Reading the interface of a minibinder against dTTP/UTP pyrophosphatase

The surface that this binder covered on bacterial dTTP/UTP pyrophosphatase was made of two helical stretches and the loops beside them. It offered a nonpolar patch of phenylalanine, leucine and alanine, bordered by several arginines and a few acidic side chains. All structures here were computed, and each outcome reflects a prediction about the interface rather than a measured affinity.

Target sequence: MELILASASPRRRELLDQIGVAHLCEPANIDESRLAGEKPEDYVLRMAREKAAAVASRHSGGSLAVLAADTSVVIDEDVLGKPGDHFEALGMLARLSGRSHRVLTGICLNTQRGEVLSEMVETKVHFLQLTREQCESYLATPEPWDKAGGYGIQGLAGAFVSSIEGSYSNVVGLPLAQTWQLLSGQGIKGALENTGE

Starting binder sequence: GEGEKRRLRVQIAAVLREMARLEAKHARKMAAIRRAHAANPNPNSEAGLREFKRLVFIEGFDFAWKMGYLISELGQLKRRLAA

Predicted complex (target, then binder):
């Protein structure tokens, strides 16, 4: 079964490569607007499902699977997106400082056999208390600008994170344990299924 | 209890008033920065534009940090009220 990752994220591609799952990449390019009153959990699941469906609809064939994911940084039931400018980014970091927040990822596997399998994965992230000057120094780097919540745990902002409760790869952008179980359950193999030929 | 919920509502109202005060103060400071730029004899010079941008960034960062903090405080109070 051929796998398409419905994502432009280099981090998600790298995470799938980490577990040796062969795939092609094709971004979904859908409307990512949140519905009025939509809970963050429902939003990431809906996004993952819609991304998988959009890519699946562009392909004909019974041996195709599409994996999609959508990741949100959530505090006080508000979804924090990618910052649009330095002011928004600083406000986000001020808000996250000294508190816990949630990172939610919806994953969806669409097999075109009518199986649409989805799961929401939550990780709680604890930030150190940050000063304005520390946040401004961070925002002078290229790291924040393509990341939900304005930070990346793999990089410099790893120093901001005192602990997590859940999946590290979920915070990066693709929860590997849950993704691996989903793919394995549909017979999509990687490095952990076969010891070679 | 009901007593704690009443205290939380008072605190929420106070934070909302402070947020409104900060927004009004920010709007006044931005208007003053724009008026000072318009009154500059060489507003489109490299130095004039640099000074304008400097003042906008100073005020913008001060507002963003303070508002982000207040939004965090509001969110924590609302979560406690809902508990």
């Amino acid at each position: 079964m051929e796998l398409i990752l419905a994502s432009a994220s280099p981090r998600r591609r790298e995470l799938l490569d980490q577990i040796g799952v062969a795939h092609l990449c094709e971004p979904a390019n859908i409307d990512e607007s949140r519905l009025a009153g939509e809970k963050p959990e429902d939003y990431v699941l809906r996004m993952a499902r819609e991304k998988a469906a959009a890519v699946a609809s562009r392909h004909s064939g019974g041996s195709l699977a599409v994996l999609a994911a959508d990741t949100s940084v959530v505090i006080d039931e508000d979804v924090l997106g990618k910052p649009g400018d330095h002011f928004e980014a600083l406000g986000m970091l001020a808000r996250l400082s000294g508190r816990s927040h949630r990172v939610l990822t919806g994953i969806c596997l669409n097999t075109q056999r009518g199986e649409v399998l989805s799961e929401m994965v939550e990780t709680k992230v604890h930030f150190l208390q940050l000063t304005r000057e520390q946040c401004e120094s961070y925002l002078a780097t290229p790291e924040p600008w393509d990341k939900a919540g304005g930070y990346g745990i793999q990089g410099l902002a790893g120093a901001f994170v005192s602990s997590i409760e859940g999946s590290y790869s979920n915070v990066v952008g693709l929860p590997l344990a849950q993704t691996w179980q989903l793919l394995s359950g549909q017979g999509i193999k990687g490095a952990l299924e076969n010891t070679g030929e | 209890g009901e007593g704690e919920k009443r205290r939380l509502r008072v605190q929420i109202a106070a934070v909302l008033r402070e947020m409104a005060r900060l927004e009004a103060k920010h709007a006044r400071k931005m208007a003053a920065i724009r008026r000072a730029h318009a009154a500059n004899p060489n507003p489109n010079s490299e130095a004039g534009l640099r000074e304008f941008k400097r003042l906008v960034f100073i005020e913008g960062f001060d507002f963003a940090w303070k508002m982000g903090y207040l939004i965090s405080e509001l969110g924590q109070l609302k979560r406690r009220l809902a508990a």

The 83-residue binder lay against this surface with its second helix, where all the mutations fell. Its Phe57, Phe61, Ala64 and Trp65 covered the nonpolar patch, while its Asp62 formed a salt bridge with target Arg132. Farther along, its Ile71, Ser72, Gln76 and Arg79 faced the target's Arg95, Arg99 and Asp76. Each mutant was made from the best design so far and compared with it.

The first mutant changed binder Gly75, which only grazed target Asp76, to Asn. It was predicted to bind far less tightly than the starting design, and it could not be placed reliably on the target. Glycine has no side chain, so it may have let the helix approach more closely than asparagine could. Gly75 stayed.

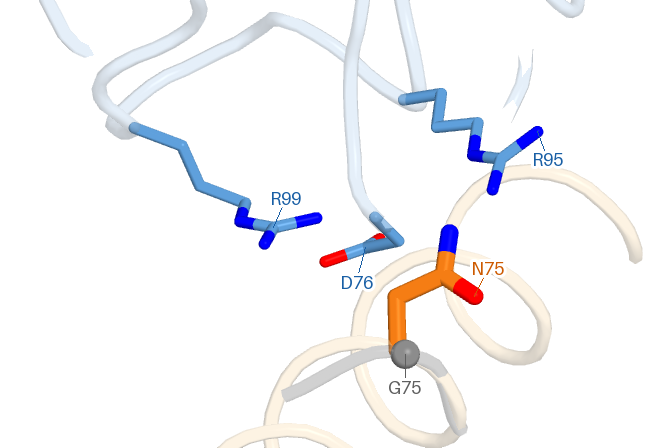
Gly75 to Asn is laid onto the earlier pose near target Asp76, Arg95 and Arg99, with the old residue gray, the new side chain orange and the target's residues blue. The close-ups each come from a single predicted structure, whose polar contacts are dashed; a bond that most other predictions lack is treated as absent in the text.

Next came Trp65 to Met. The binder's tryptophan had spread across target Leu90, Ala94, Thr131, Arg132 and Cys135, bridging both helical stretches. The mutation greatly worsened predicted binding and left no trustworthy bound structure. Methionine is also hydrophobic, but its slender chain probably could not cover the area that the broad indole ring did.

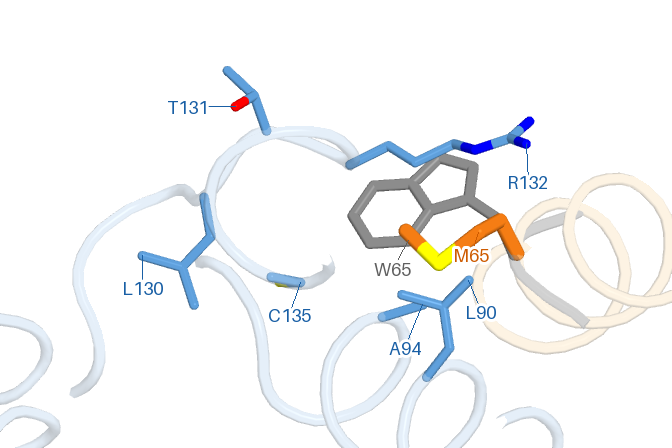
Trp65 to Met is overlaid on the earlier pose, among target Leu90, Ala94, Thr131, Arg132 and Cys135.

Binder Gln76, which rested against target Arg99, was then changed to Tyr. This severely impaired modelled binding, and the binder's position became uncertain. A rigid aromatic side chain may have fitted poorly in this version of the binder, but the contacts did not explain so large a loss.

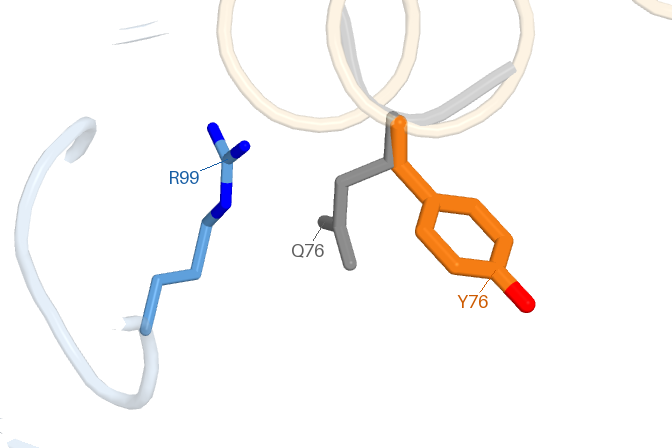
Gln76 to Tyr is superimposed on the earlier pose beside target Arg99.

Gly60 to Ala added a methyl group where the binder just brushed target Phe87. Computed binding dropped sharply, with no dependable arrangement of the two proteins. Alanine usually stabilizes a helix better than glycine, so the likelier trouble was space: the target's ring may have needed the hollow that glycine left on the helix surface.

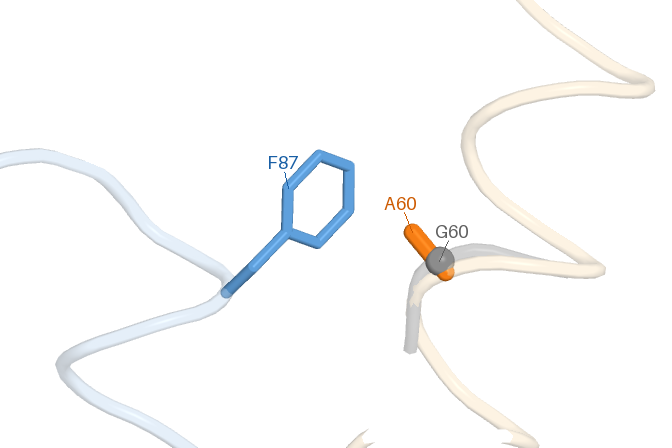
Gly60 to Ala is laid onto the earlier pose next to target Phe87.

Binder Ile71 leaned on target Arg95. When Ile71 to Gln went into the binder, predicted affinity fell steeply, and no convincing complex emerged. Arginine is charged at its tip but has a hydrocarbon stem, which plausibly suited isoleucine better than a polar amide. The starting sequence remained the best design so far.

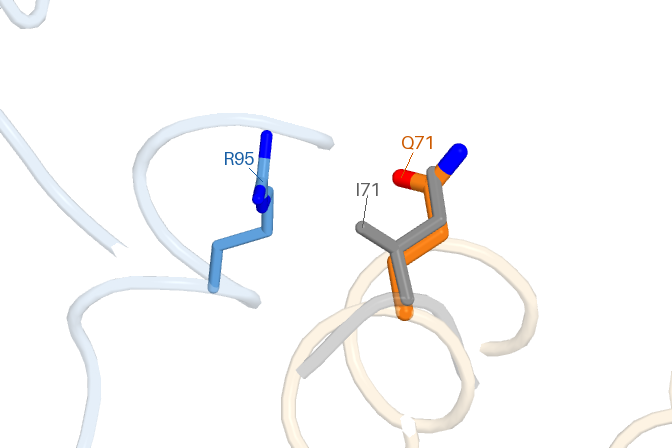
Ile71 to Gln is shown with target Arg95.

The next mutant changed binder Tyr69, whose ring made only glancing contact with target Ala94, to Lys. It was expected to bind more tightly than the best design so far. The lysine settled against Ala94, suggesting that a flexible side chain fitted this edge of the patch more easily than a bulky ring. This mutant alone could not show whether the added charge mattered. Lys69 was carried forward.

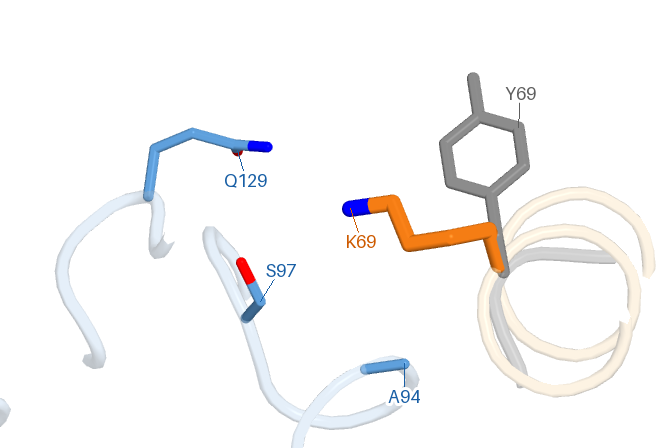
Tyr69 to Lys is shown with target Ala94, Ser97 and Gln129.

On that background came Phe61 to Met, at a binder position that now touched target His86, Phe87, Leu90 and Glu136. The mutation greatly improved predicted binding. Methionine kept the same partners, while elsewhere binder Phe57 gained contact with target His86 and binder Ala64 lost contact with target Leu90. Since the partners of position 61 were unchanged, the gain probably came from shape, with a pliable side chain letting the helix seat itself better. Met61 joined Lys69 in the best design so far.

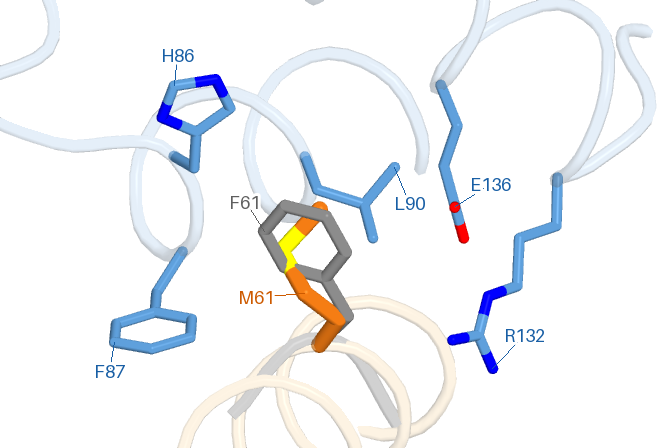
Phe61 to Met is shown among target His86, Phe87, Leu90, Arg132 and Glu136.

Lys69 to Trp then replaced the binder side chain lying against target Ala94. It badly impaired modelled binding. The tryptophan left Ala94 and lay against Gln129 in a target loop instead. Taken with the earlier tyrosine, this suggested that large aromatic rings fitted poorly here, even when they found something else to touch. Lys69 was retained.

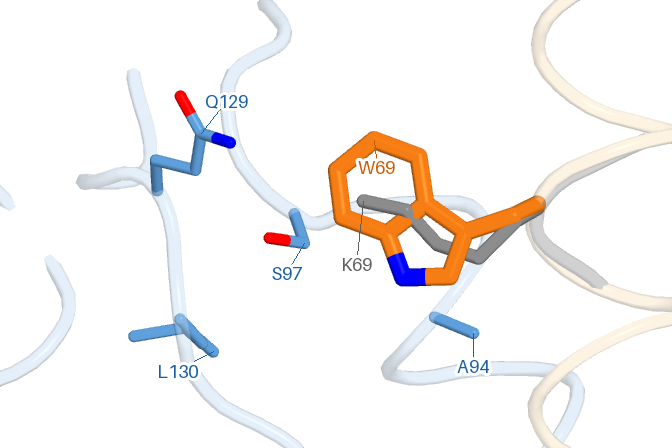
Lys69 to Trp is shown near target Ala94, Ser97, Gln129 and Leu130.

Gln76 to Glu put a negative charge where the binder's glutamine met target Arg99. Computed binding held about steady. The glutamate formed a salt bridge with Arg99, and binder Ser72 gained a backbone hydrogen bond to the same residue. Charged groups give up favorable contacts with water when they pair, which may have cancelled the benefit. The mutation was not kept.

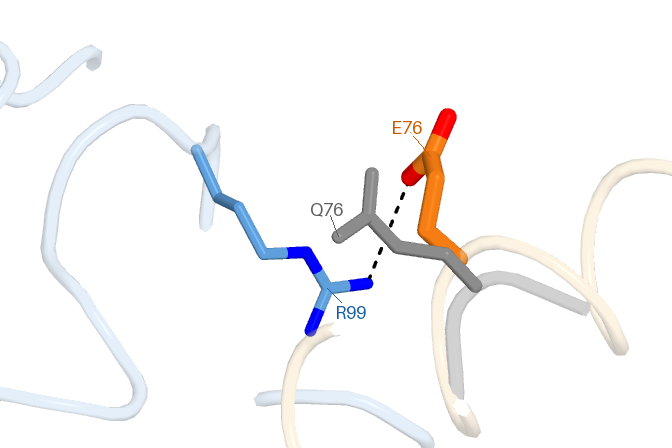
Gln76 to Glu is shown beside target Arg99.

The same glutamine, still resting on target Arg99, was next changed to Phe. With this mutation in the binder, predicted affinity stayed about the same. The ring only skimmed target Asp76 and Arg99, while binder Ser72 gained a backbone hydrogen bond to Arg99 and binder Arg79 came against Asp76. Position 76 thus seemed tolerant in this design, and ring size alone could not account for the tyrosine result. That mutant had an extra hydroxyl and also lacked Met61 and Lys69, and either difference might have mattered. Gln76 stayed.

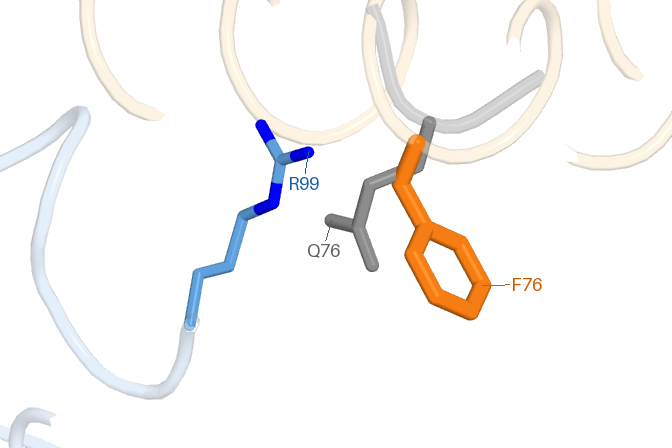
Gln76 to Phe is shown beside target Arg99.

Another mutant changed binder Met61, nestled among target His86, Phe87, Leu90 and Glu136, to Trp. It was predicted to bind far less tightly than the best design so far. Tryptophan kept all those partners, reached target Leu139 and made a hydrogen bond to Glu136, but binder Phe57 lost its contact with His86. That contact had appeared with methionine and was absent with either aromatic residue, so a ring at position 61 may have propped this part of the helix out of place. A side chain can gain contacts of its own while the whole interface fares worse. Met61 was retained.

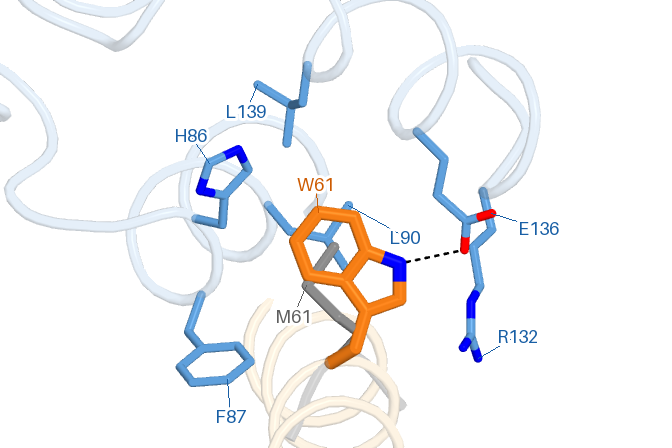
Met61 to Trp is shown among target His86, Phe87, Leu90, Glu136 and Leu139.

Trp65 to Ile came next, replacing the binder ring that still spanned target Leu90, Ala94, Thr131, Arg132 and Cys135. It greatly worsened expected binding, and the mutant had no reliable position on the target. Isoleucine is short and branched whereas methionine is long and flexible, yet neither could stand in for tryptophan. The site apparently called for a large, flat surface as well as hydrophobicity.

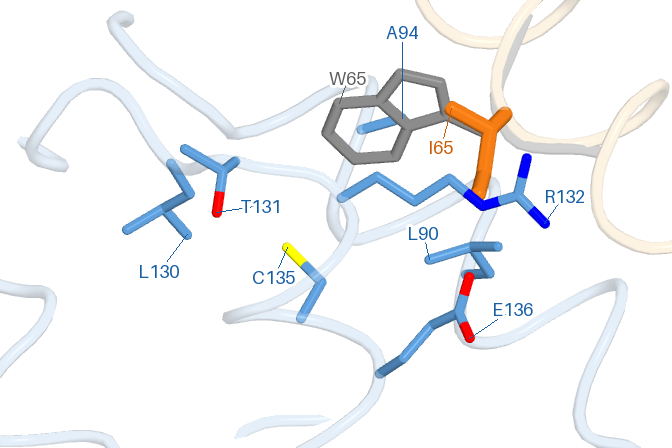
Trp65 to Ile is overlaid on the earlier pose, among target Leu90, Ala94, Thr131, Arg132 and Cys135.

Ser72 to Asp altered a binder residue that sat against target Arg95 and made hydrogen bonds to that residue's backbone and to target Arg99. The mutation impaired modelled binding. Aspartate stayed against Arg95 and formed a salt bridge with Arg99, and binder Lys69 gained a hydrogen bond to the backbone of target Ala94. However, the bond to the Arg95 backbone was gone, and the new negative charge lay close to target Asp76. Serine's hydroxyl can donate a hydrogen bond whereas a carboxylate cannot, and that loss, together with the repulsion, probably outweighed the gains.

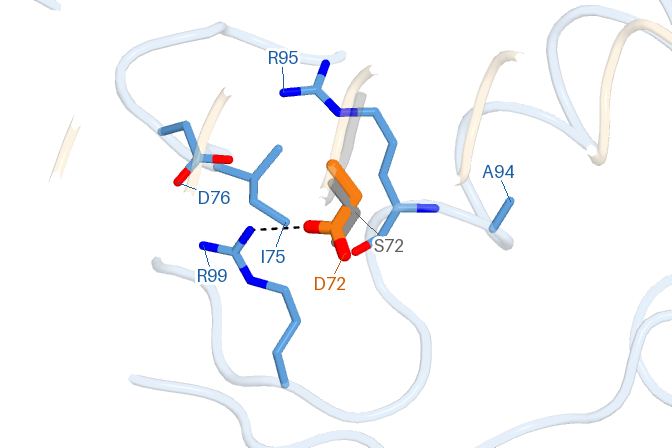
Ser72 to Asp is shown with target Asp76, Ala94, Arg95 and Arg99.

Ser72 to Glu put a longer acid in place of the same binder serine, with its hydrogen bonds to the target's Arg95 backbone and Arg99. Computed binding dropped a long way. Glutamate pressed against both arginines and formed a salt bridge with Arg99, but it too lacked the backbone hydrogen bond. It showed no close approach to target Asp76, so that repulsion could not explain both results. The missing bond was the likelier common cause, perhaps aggravated here by crowding. Ser72 stayed.

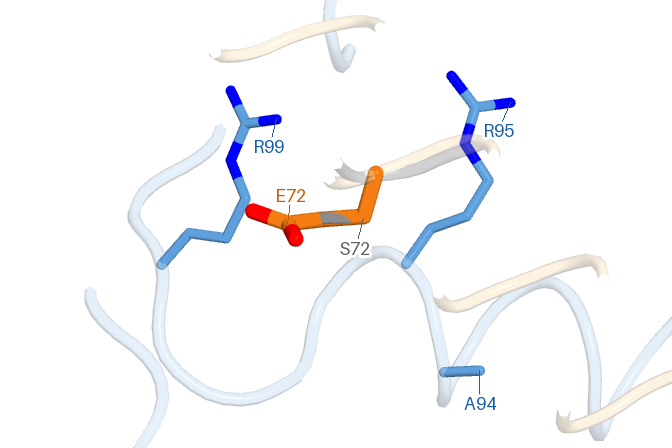
Ser72 to Glu is shown with target Ala94, Arg95 and Arg99.

Binder Lys69 still lay against target Ala94. When Lys69 to Gln went into the binder, predicted affinity was about unchanged. Glutamine was neutral and scarcely reached Ala94, so neither the positive charge nor that contact appeared essential. The earlier gain from lysine more likely came from removing tyrosine's ring. The mutation was not carried forward.

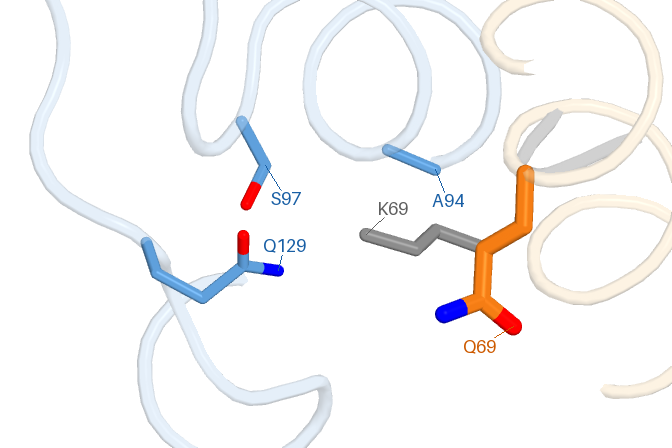
Lys69 to Gln is shown with target Ala94, Ser97 and Gln129.

The best design overall carried Tyr69 to Lys and Phe61 to Met. It was predicted to bind far better than the starting design, and its interface was modelled with confidence.

Final binder sequence: GEGEKRRLRVQIAAVLREMARLEAKHARKMAAIRRAHAANPNPNSEAGLREFKRLVFIEGMDFAWKMGKLISELGQLKRRLAA

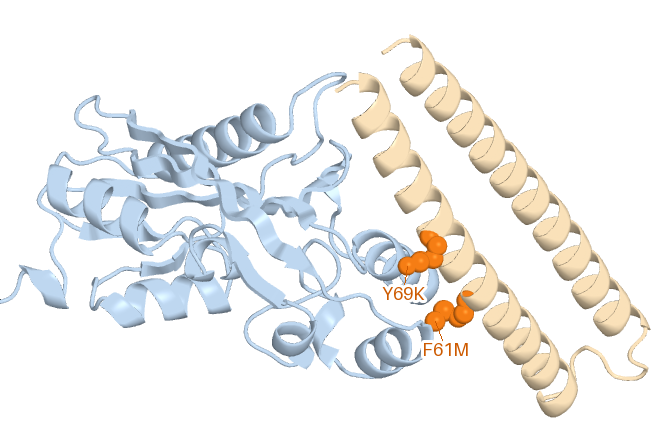
The whole final complex is shown with the target pale blue, the binder pale orange and the changed side chains, Met61 and Lys69, as orange spheres.

The predictions favored a helix closely fitted to the target's nonpolar patch. They called for tryptophan at binder position 65, reaching from target Leu90 and Ala94 to Cys135, and for flexible methionine at position 61, beside target His86 and Phe87. Near target Arg95 and Arg99, they favored hydrophobic Ile71 and small, hydrogen-bonding Ser72 on the binder. Position 69 did best with a flexible polar residue, lysine or glutamine, and position 76 accepted glutamine, glutamate or phenylalanine once Met61 and Lys69 were present. Binder Phe57, Asp62 and Ala64 also contacted the target, but their importance went untested.

The predictions disfavored aromatic rings at binder positions 61 and 69, smaller hydrophobic residues at 65, a polar amide at 71 and acids at 72. In the starting design they also disfavored tyrosine at 76 and the side chains tried in place of Gly60 and Gly75. On this surface, they rewarded a close fit more than added bulk or extra salt bridges.